# A minibinder against an OmpR-family response regulator

A histidine on the face of a helix marks this binding site, with a hydrophobic patch beside it and charged residues around the rim. The target is an OmpR-family DNA-binding response regulator from Sphingobacteriaceae, and the binder is a 93-residue miniprotein. All structures and changes in binding here are predictions, not measurements.

Target sequence: MIPLLLIEDEKDLGLIIADNLRSAEYEVSHYLDGHEGLIAFFKKKPAIVILDVMLPGLDGFKVAQKIRESDLETPILFLTARTHTEDVVNAFELGANDYLRKPFSLEELKVRINALVHRSQWQSNKRFLYIGEYVLDSMRQHLKHKEDEINLSFRECELIKMLYENKNKVMSRQDIIQAVWPHDRFFTGRSLDVFISRIRTYLQHDKSISIINIRAVGYKMII

Starting binder: SDLDYSPTELMDALLDGMVAGYLEAFLEGLRRLLRRLGYSERTVEEAARMSREIIERDPKLFADVAEVMLEAEKQGPSADEVIERLREIARAQ

From the binder's first helix, Met11, Asp12 and Leu15 meet the target's His35, Met18 and Val19 cover its Phe42, and Asp16 pairs with its Lys66. From the fourth helix, Ala63 rests on the target's Phe42, Ala66 and Leu70 on its Ile39, and Glu67 and Lys74 form salt bridges at the rim.

Every mutation is in the binder. Each trial builds on the current lead, the best design so far, and is compared with it.

## Trial 1: Thr8→Ser, Leu61→Ser, Ala63→Pro

Predicted engagement of the target falls sharply, and the model cannot place the variant reliably. In the starting design, Thr8 only grazes the target's His35 and Gly57, Leu61 makes no lasting contact, and Ala63 lies against the target's Phe42 and Lys43. These contacts do not explain so large a loss. The starting design remains the lead.

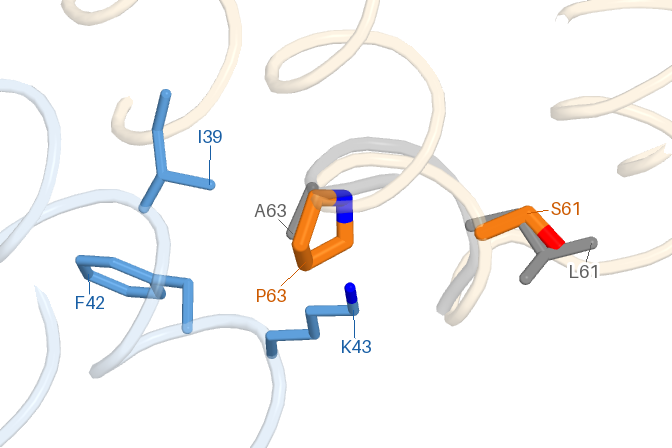
Ala63→Pro and Leu61→Ser on the earlier pose, with target Ile39, Phe42 and Lys43; old side chains are gray, new ones orange and target residues blue. The close-ups each come from a single predicted structure, whose polar contacts are dashed; only those that persist from model to model count as bonds in the text.

## Trial 2: Thr8→Glu, Val19→Pro, Tyr22→Asn, Lys74→Arg

Introduce these mutations and predicted binding declines. Pro19 keeps valine's contact with the target's Phe42 but loses Lys66, while Arg74 pairs with the target's Asp33 but no longer with Glu36. Glu8 barely reaches the target, and loop position 22 has no stable contact either way. The lost contacts may outweigh the easing of a repulsion between binder Asp16 and target Glu69. The lead stands.

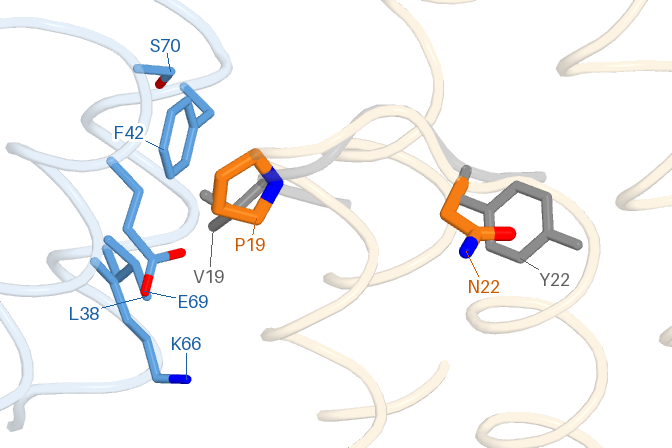
Val19→Pro and Tyr22→Asn, with target Phe42, Lys66 and Glu69.

## Trial 3: Thr8→Ile, Leu15→Gln, Glu67→Phe, Leu70→Tyr

The modelled effect on engagement is a large reduction, with no dependable complex. Beyond the marginal change at position 8, Gln15 puts a polar group where leucine nestles against the target's His35, Leu38 and Ile39. Tyr70 adds bulk over the same histidine and isoleucine, and Phe67 cannot form a salt bridge with target Lys43. Any of these could contribute, and none is kept.

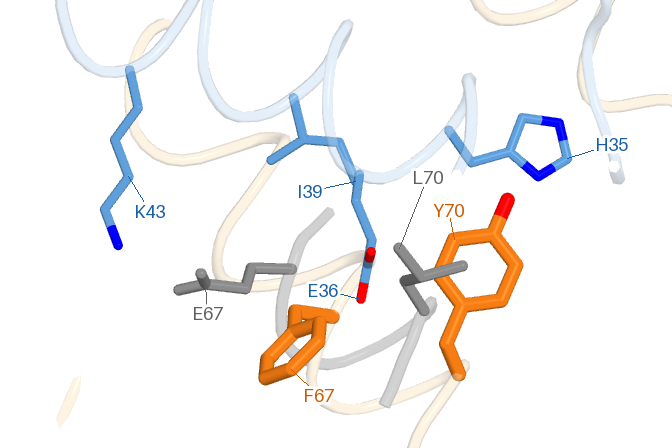
Leu70→Tyr and Glu67→Phe on the earlier pose, with target His35, Glu36, Ile39 and Lys43.

## Trial 4: Leu15→Ile, Asp64→Pro, Glu67→Ile, Leu70→Met

Predicted affinity is much lower than the current lead's, and the binding mode is uncertain. Ile15 and Met70 remain hydrophobic but reshape the surface facing the target's His35 and Ile39. Pro64 and Ile67 remove the acids near target Lys43, which Asp64 brushes and Glu67 pairs with. Hydrophobicity alone seems insufficient without the original shapes and charges. The set is dropped.

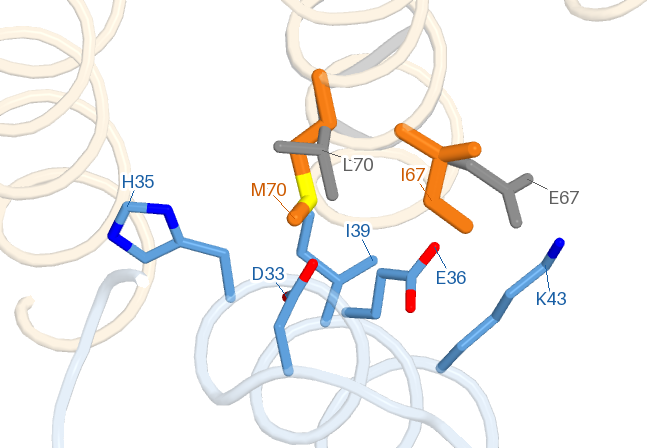
Leu70→Met and Glu67→Ile on the earlier pose, with target His35, Ile39 and Lys43.

## Trial 5: Asp12→Ile, Ala63→Ile, Ala66→Val, Leu70→Val

Against the current lead, computed binding is judged far worse, and no convincing pose emerges. Ile12 cannot make aspartate's hydrogen bond to the target's His35. Ile63 and Val66 add branched bulk where alanines sit close to target Phe42 and Ile39, while Val70 shortens a side chain that spans His35, Glu36 and Ile39. Crowding and gaps may both be involved. The lead is unchanged.

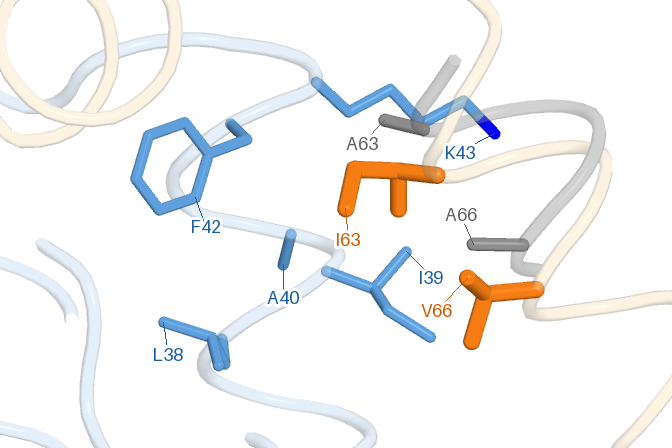
Ala63→Ile and Ala66→Val on the earlier pose, with target Ile39, Phe42 and Lys43.

## Trial 6: Leu3→Arg, Thr8→Ser, Ala63→Pro, Glu73→Leu

Following these mutations, predicted binding is enhanced. Pro63 rests on the target's Phe42 and Lys43 as alanine does, and neighbouring Asp64 gains a salt bridge to Lys43. Ser8 just skims target His35, and positions 3 and 73 have no lasting contact before or after.

Proline's compact ring may suit this spot early in the fourth helix and help position Asp64, though no mutation is isolated. Ser8 and Pro63 also appear in trial 1, so their setting evidently matters. This variant becomes the current lead.

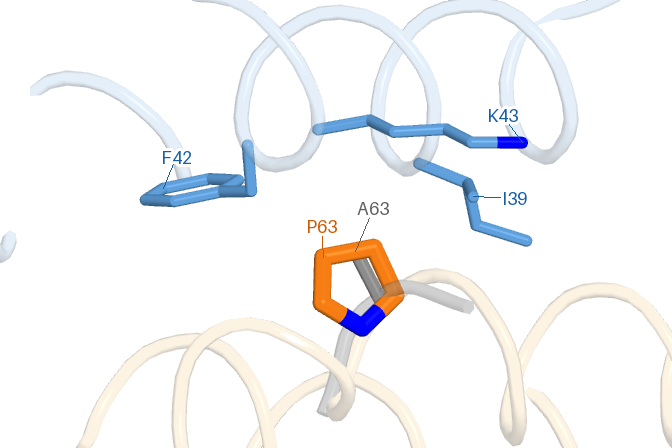
Ala63→Pro, with target Ile39, Phe42 and Lys43.

## Trial 7: Ala66→Glu, Glu67→Tyr, Leu70→Pro

Modelled engagement wanes steeply, leaving no trustworthy pose. Glu66 brings a charge to where alanine touches the target's hydrophobic Ile39, and Tyr67 gives up the salt bridge to Lys43. Pro70 replaces a well-packed leucine and, lacking a backbone NH, probably disturbs the middle of the helix. None is carried forward.

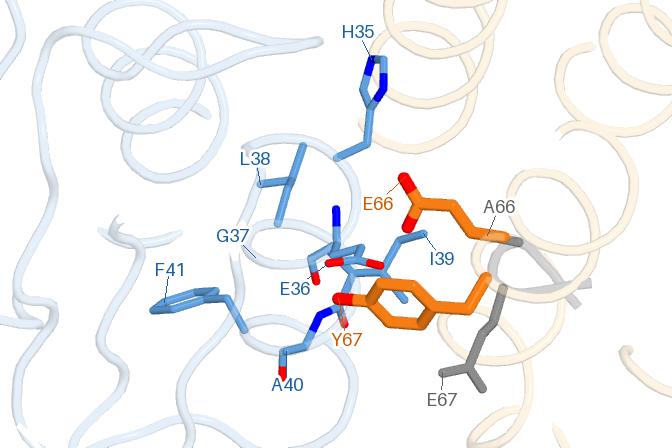
Glu67→Tyr and Ala66→Glu on the earlier pose, with target His35, Glu36 and Ile39.

## Trial 8: Leu61→Ser, Glu71→Leu, Glu81→Ala

Make these mutations and there is little or no shift in predicted binding. Positions 61 and 71 in the fourth helix, and 81 in the fifth, make no sustained target contact in either form, which probably explains the tolerance. The lead stays as it is.

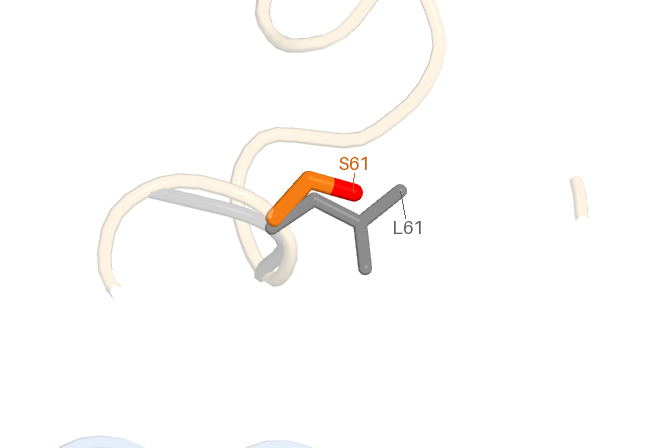
Leu61→Ser, with the old binder on the new pose and no target residue close enough to draw.

## Trial 9: Val19→Ala, Arg42→Glu, Leu73→Lys, Ala79→Ser

The computed effect on engagement is a large drop. Ala19 still meets the target's Phe42 and Lys66 and adds a backbone hydrogen bond to Ser70, but offers less hydrophobic surface than valine. Lys73 grazes target His35, while neighbouring Lys74 loses its salt bridge to Asp33 and gains packing against Glu36. Binder positions 42 and 79 stay off the interface. Thinner packing and the lost bridge may contribute, but hardly explain the size of the drop. The lead holds.

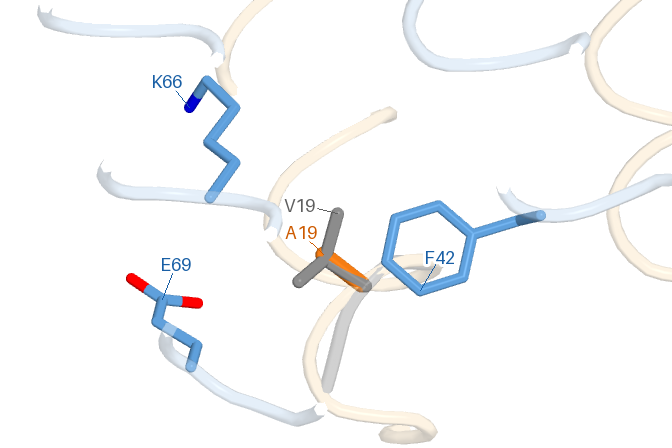
Val19→Ala, with the old binder on the new pose beside target Phe42, Lys66 and Glu69.

## Trial 10: Asp16→Ile, Ala66→Gly, Glu67→Arg, Leu70→Ile

Expected affinity is far below the current lead's, and the variant finds no reliable placement. Ile16 removes the partner of the target's Lys66, and Arg67 sets a positive charge where glutamate attracts target Lys43. Gly66 and Ile70 alter the packing over target Ile39, and glycine may also loosen the helix. All are discarded.

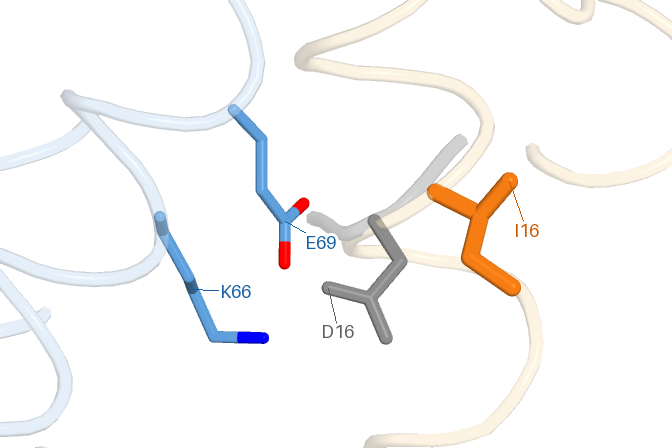
Asp16→Ile on the earlier pose, with target Lys66 and Glu69.

## Trial 11: Val19→Ala, Asp64→Lys, Glu67→Met, Lys74→Met

Compared with the current lead, predicted binding is judged much worse, with no credible complex. Lys64 and Met67 take away the acids that hold the target's Lys43, and Met74 cannot pair with its Asp33 and Glu36. Ala19 again trims the cover over target Phe42. The loss of charge complementarity along the fourth helix is a likely cause, and the lead is retained.

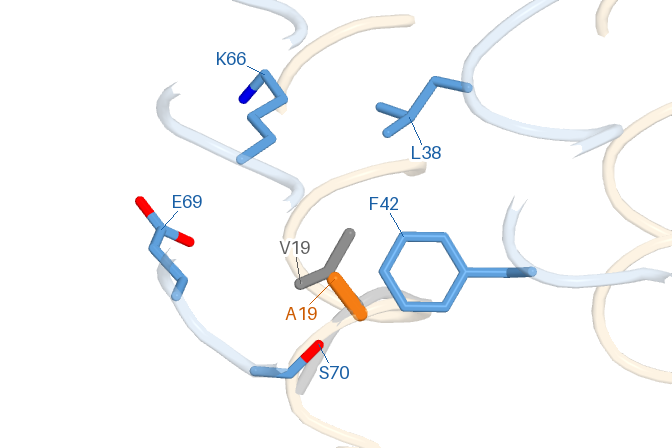
Val19→Ala on the earlier pose, with target Phe42, Lys66 and Ser70.

## Trial 12: Met11→Phe, Glu67→Gln, Leu70→Tyr, Lys74→Leu

After these mutations, modelled binding is greatly reduced and the pose is uncertain. Phe11 and Tyr70 place rigid rings where methionine and leucine fit around the target's His35, possibly crowding it. Gln67 keeps glutamate's shape without the charge that attracts target Lys43, and Leu74 abandons the bridges to Asp33 and Glu36. The set is not kept.

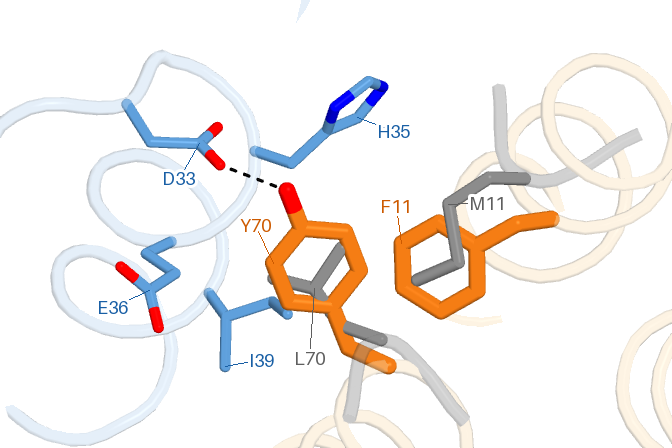
Leu70→Tyr and Met11→Phe, with target His35, Glu36 and Ile39.

## Trial 13: Met11→Tyr, Val19→Glu, Pro63→Ile, Lys74→Thr

Predicted engagement weakens greatly, and the model settles on no firm pose. Glu19 substitutes a charge for the valine lying on the target's Phe42, close to its acidic Glu69. Tyr11 and Ile63 add bulk at target His35 and Phe42 respectively, and Thr74 has no charge to offer Asp33 and Glu36. The causes cannot be separated, and the lead remains.

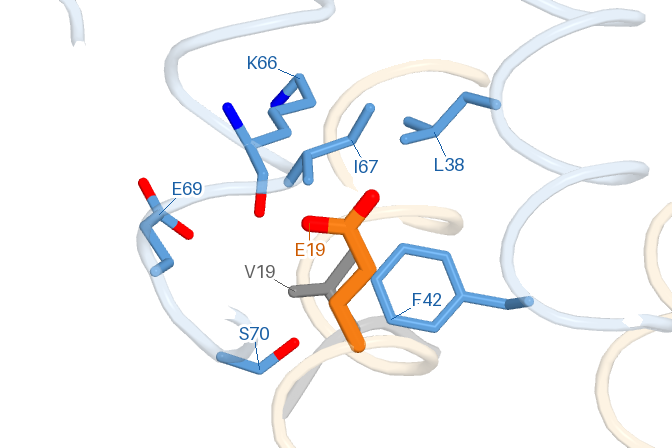
Val19→Glu on the earlier pose, with target Phe42, Lys66 and Glu69.

## Trial 14: Asp12→Thr, Tyr22→Ser, Leu61→Ser

Bring in these mutations and predicted binding improves. Thr12 keeps the hydrogen bond to the target's His35, so the interaction does not appear to need a negative charge. Positions 22 and 61 make no stable contact before or after. The contacts are essentially unchanged and do not reveal the source of the gain. The variant becomes the current lead, which now carries all three mutations from trial 1, a reminder that effects need not add up.

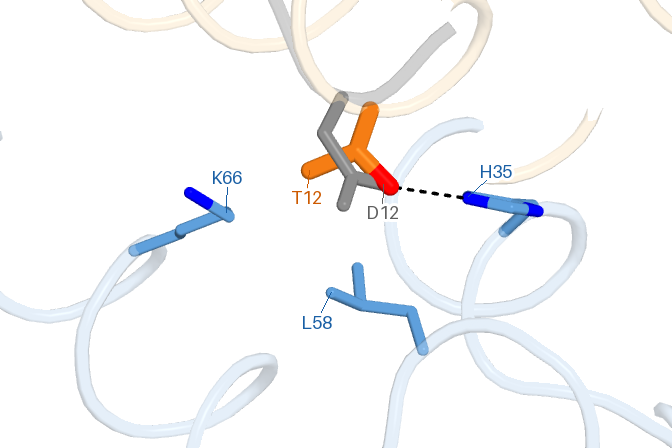
Asp12→Thr, with target His35, Leu58 and Lys66.

## Trial 15: Met11→Leu, Thr12→Asp, Asp16→Gly, Lys74→Arg

The predicted effect on engagement is a reduction. Leu11 and Asp12 preserve the contacts with the target's His35, and Arg74 this time pairs with both Asp33 and Glu36. Gly16, however, loses the salt bridge to target Lys66 and scarcely touches it. That is the most visible explanation, although the return to Asp12 or the other mutations may contribute. The lead does not change.

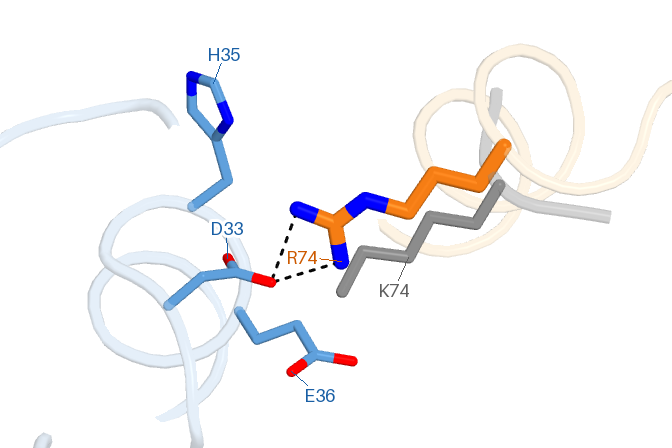
Lys74→Arg, with target Asp33, His35 and Glu36.

## Trial 16: Thr12→Ile, Pro63→Val, Lys74→Tyr

Computed affinity is much lower than the current lead's, with no well-defined complex. Ile12 lacks threonine's hydroxyl for bonding to the target's His35, and Val63 puts a branched side chain against Phe42 and Lys43. Tyr74 removes the positive charge facing target Asp33 and Glu36. The missing polar interactions plausibly contribute, and the mutations are dropped.

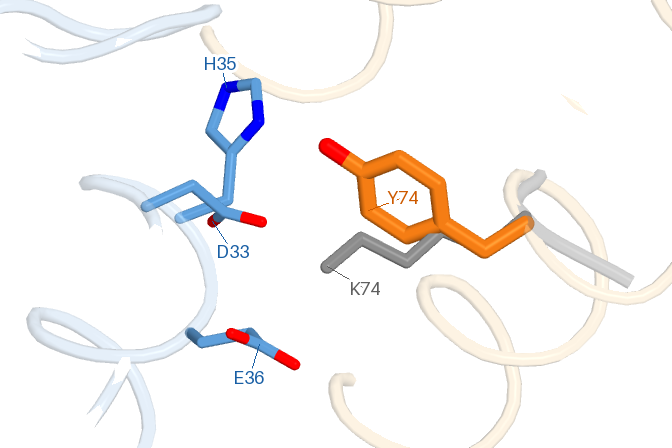
Lys74→Tyr on the earlier pose, with target Asp33, His35 and Glu36.

## The final design

The best design overall comes from trial 14 and carries Leu3→Arg, Thr8→Ser, Asp12→Thr, Tyr22→Ser, Leu61→Ser, Ala63→Pro and Glu73→Leu. It is predicted to bind far better than the starting design, with a confidently modelled interface.

Final binder: SDRDYSPSELMTALLDGMVAGSLEAFLEGLRRLLRRLGYSERTVEEAARMSREIIERDPKSFPDVAEVMLEALKQGPSADEVIERLREIARAQ

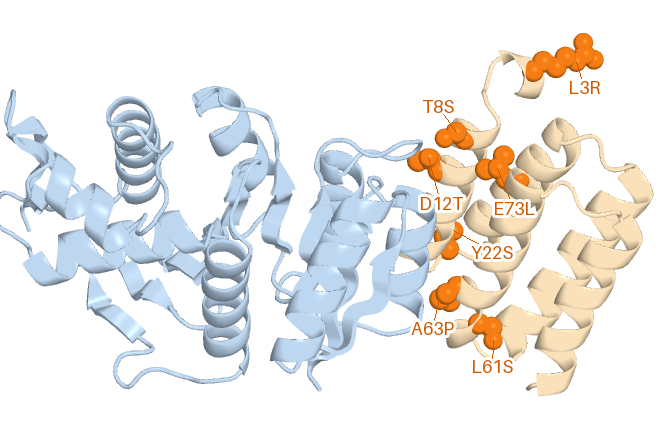
The final complex, with the target pale blue, the binder pale orange and side chains that differ from the start as orange spheres.

## What this target wants

Because the mutations come in groups, preferences at single positions are inferences. The predictions favor a close-fitting hydrophobic centre: binder Met11, Leu15 and Leu70 around the target's His35, the leucines and small Ala66 over its Ile39, and Met18, Val19 and a compact Pro63 on its Phe42. Binder position 12 suits a short hydrogen-bonding side chain for target His35, with threonine in the best design.

At the rim, they favor complementary charges: binder Asp16 for target Lys66, binder Asp64 and Glu67 for target Lys43, and binder Lys74 for target Asp33 and Glu36.

They argue against neutralizing or reversing these charges, crowding the histidine with aromatic rings, or putting branched side chains at binder positions 63 and 66. Every variant that replaces Leu15, Val19 or Leu70 is also predicted to bind less well, even when the replacement is hydrophobic.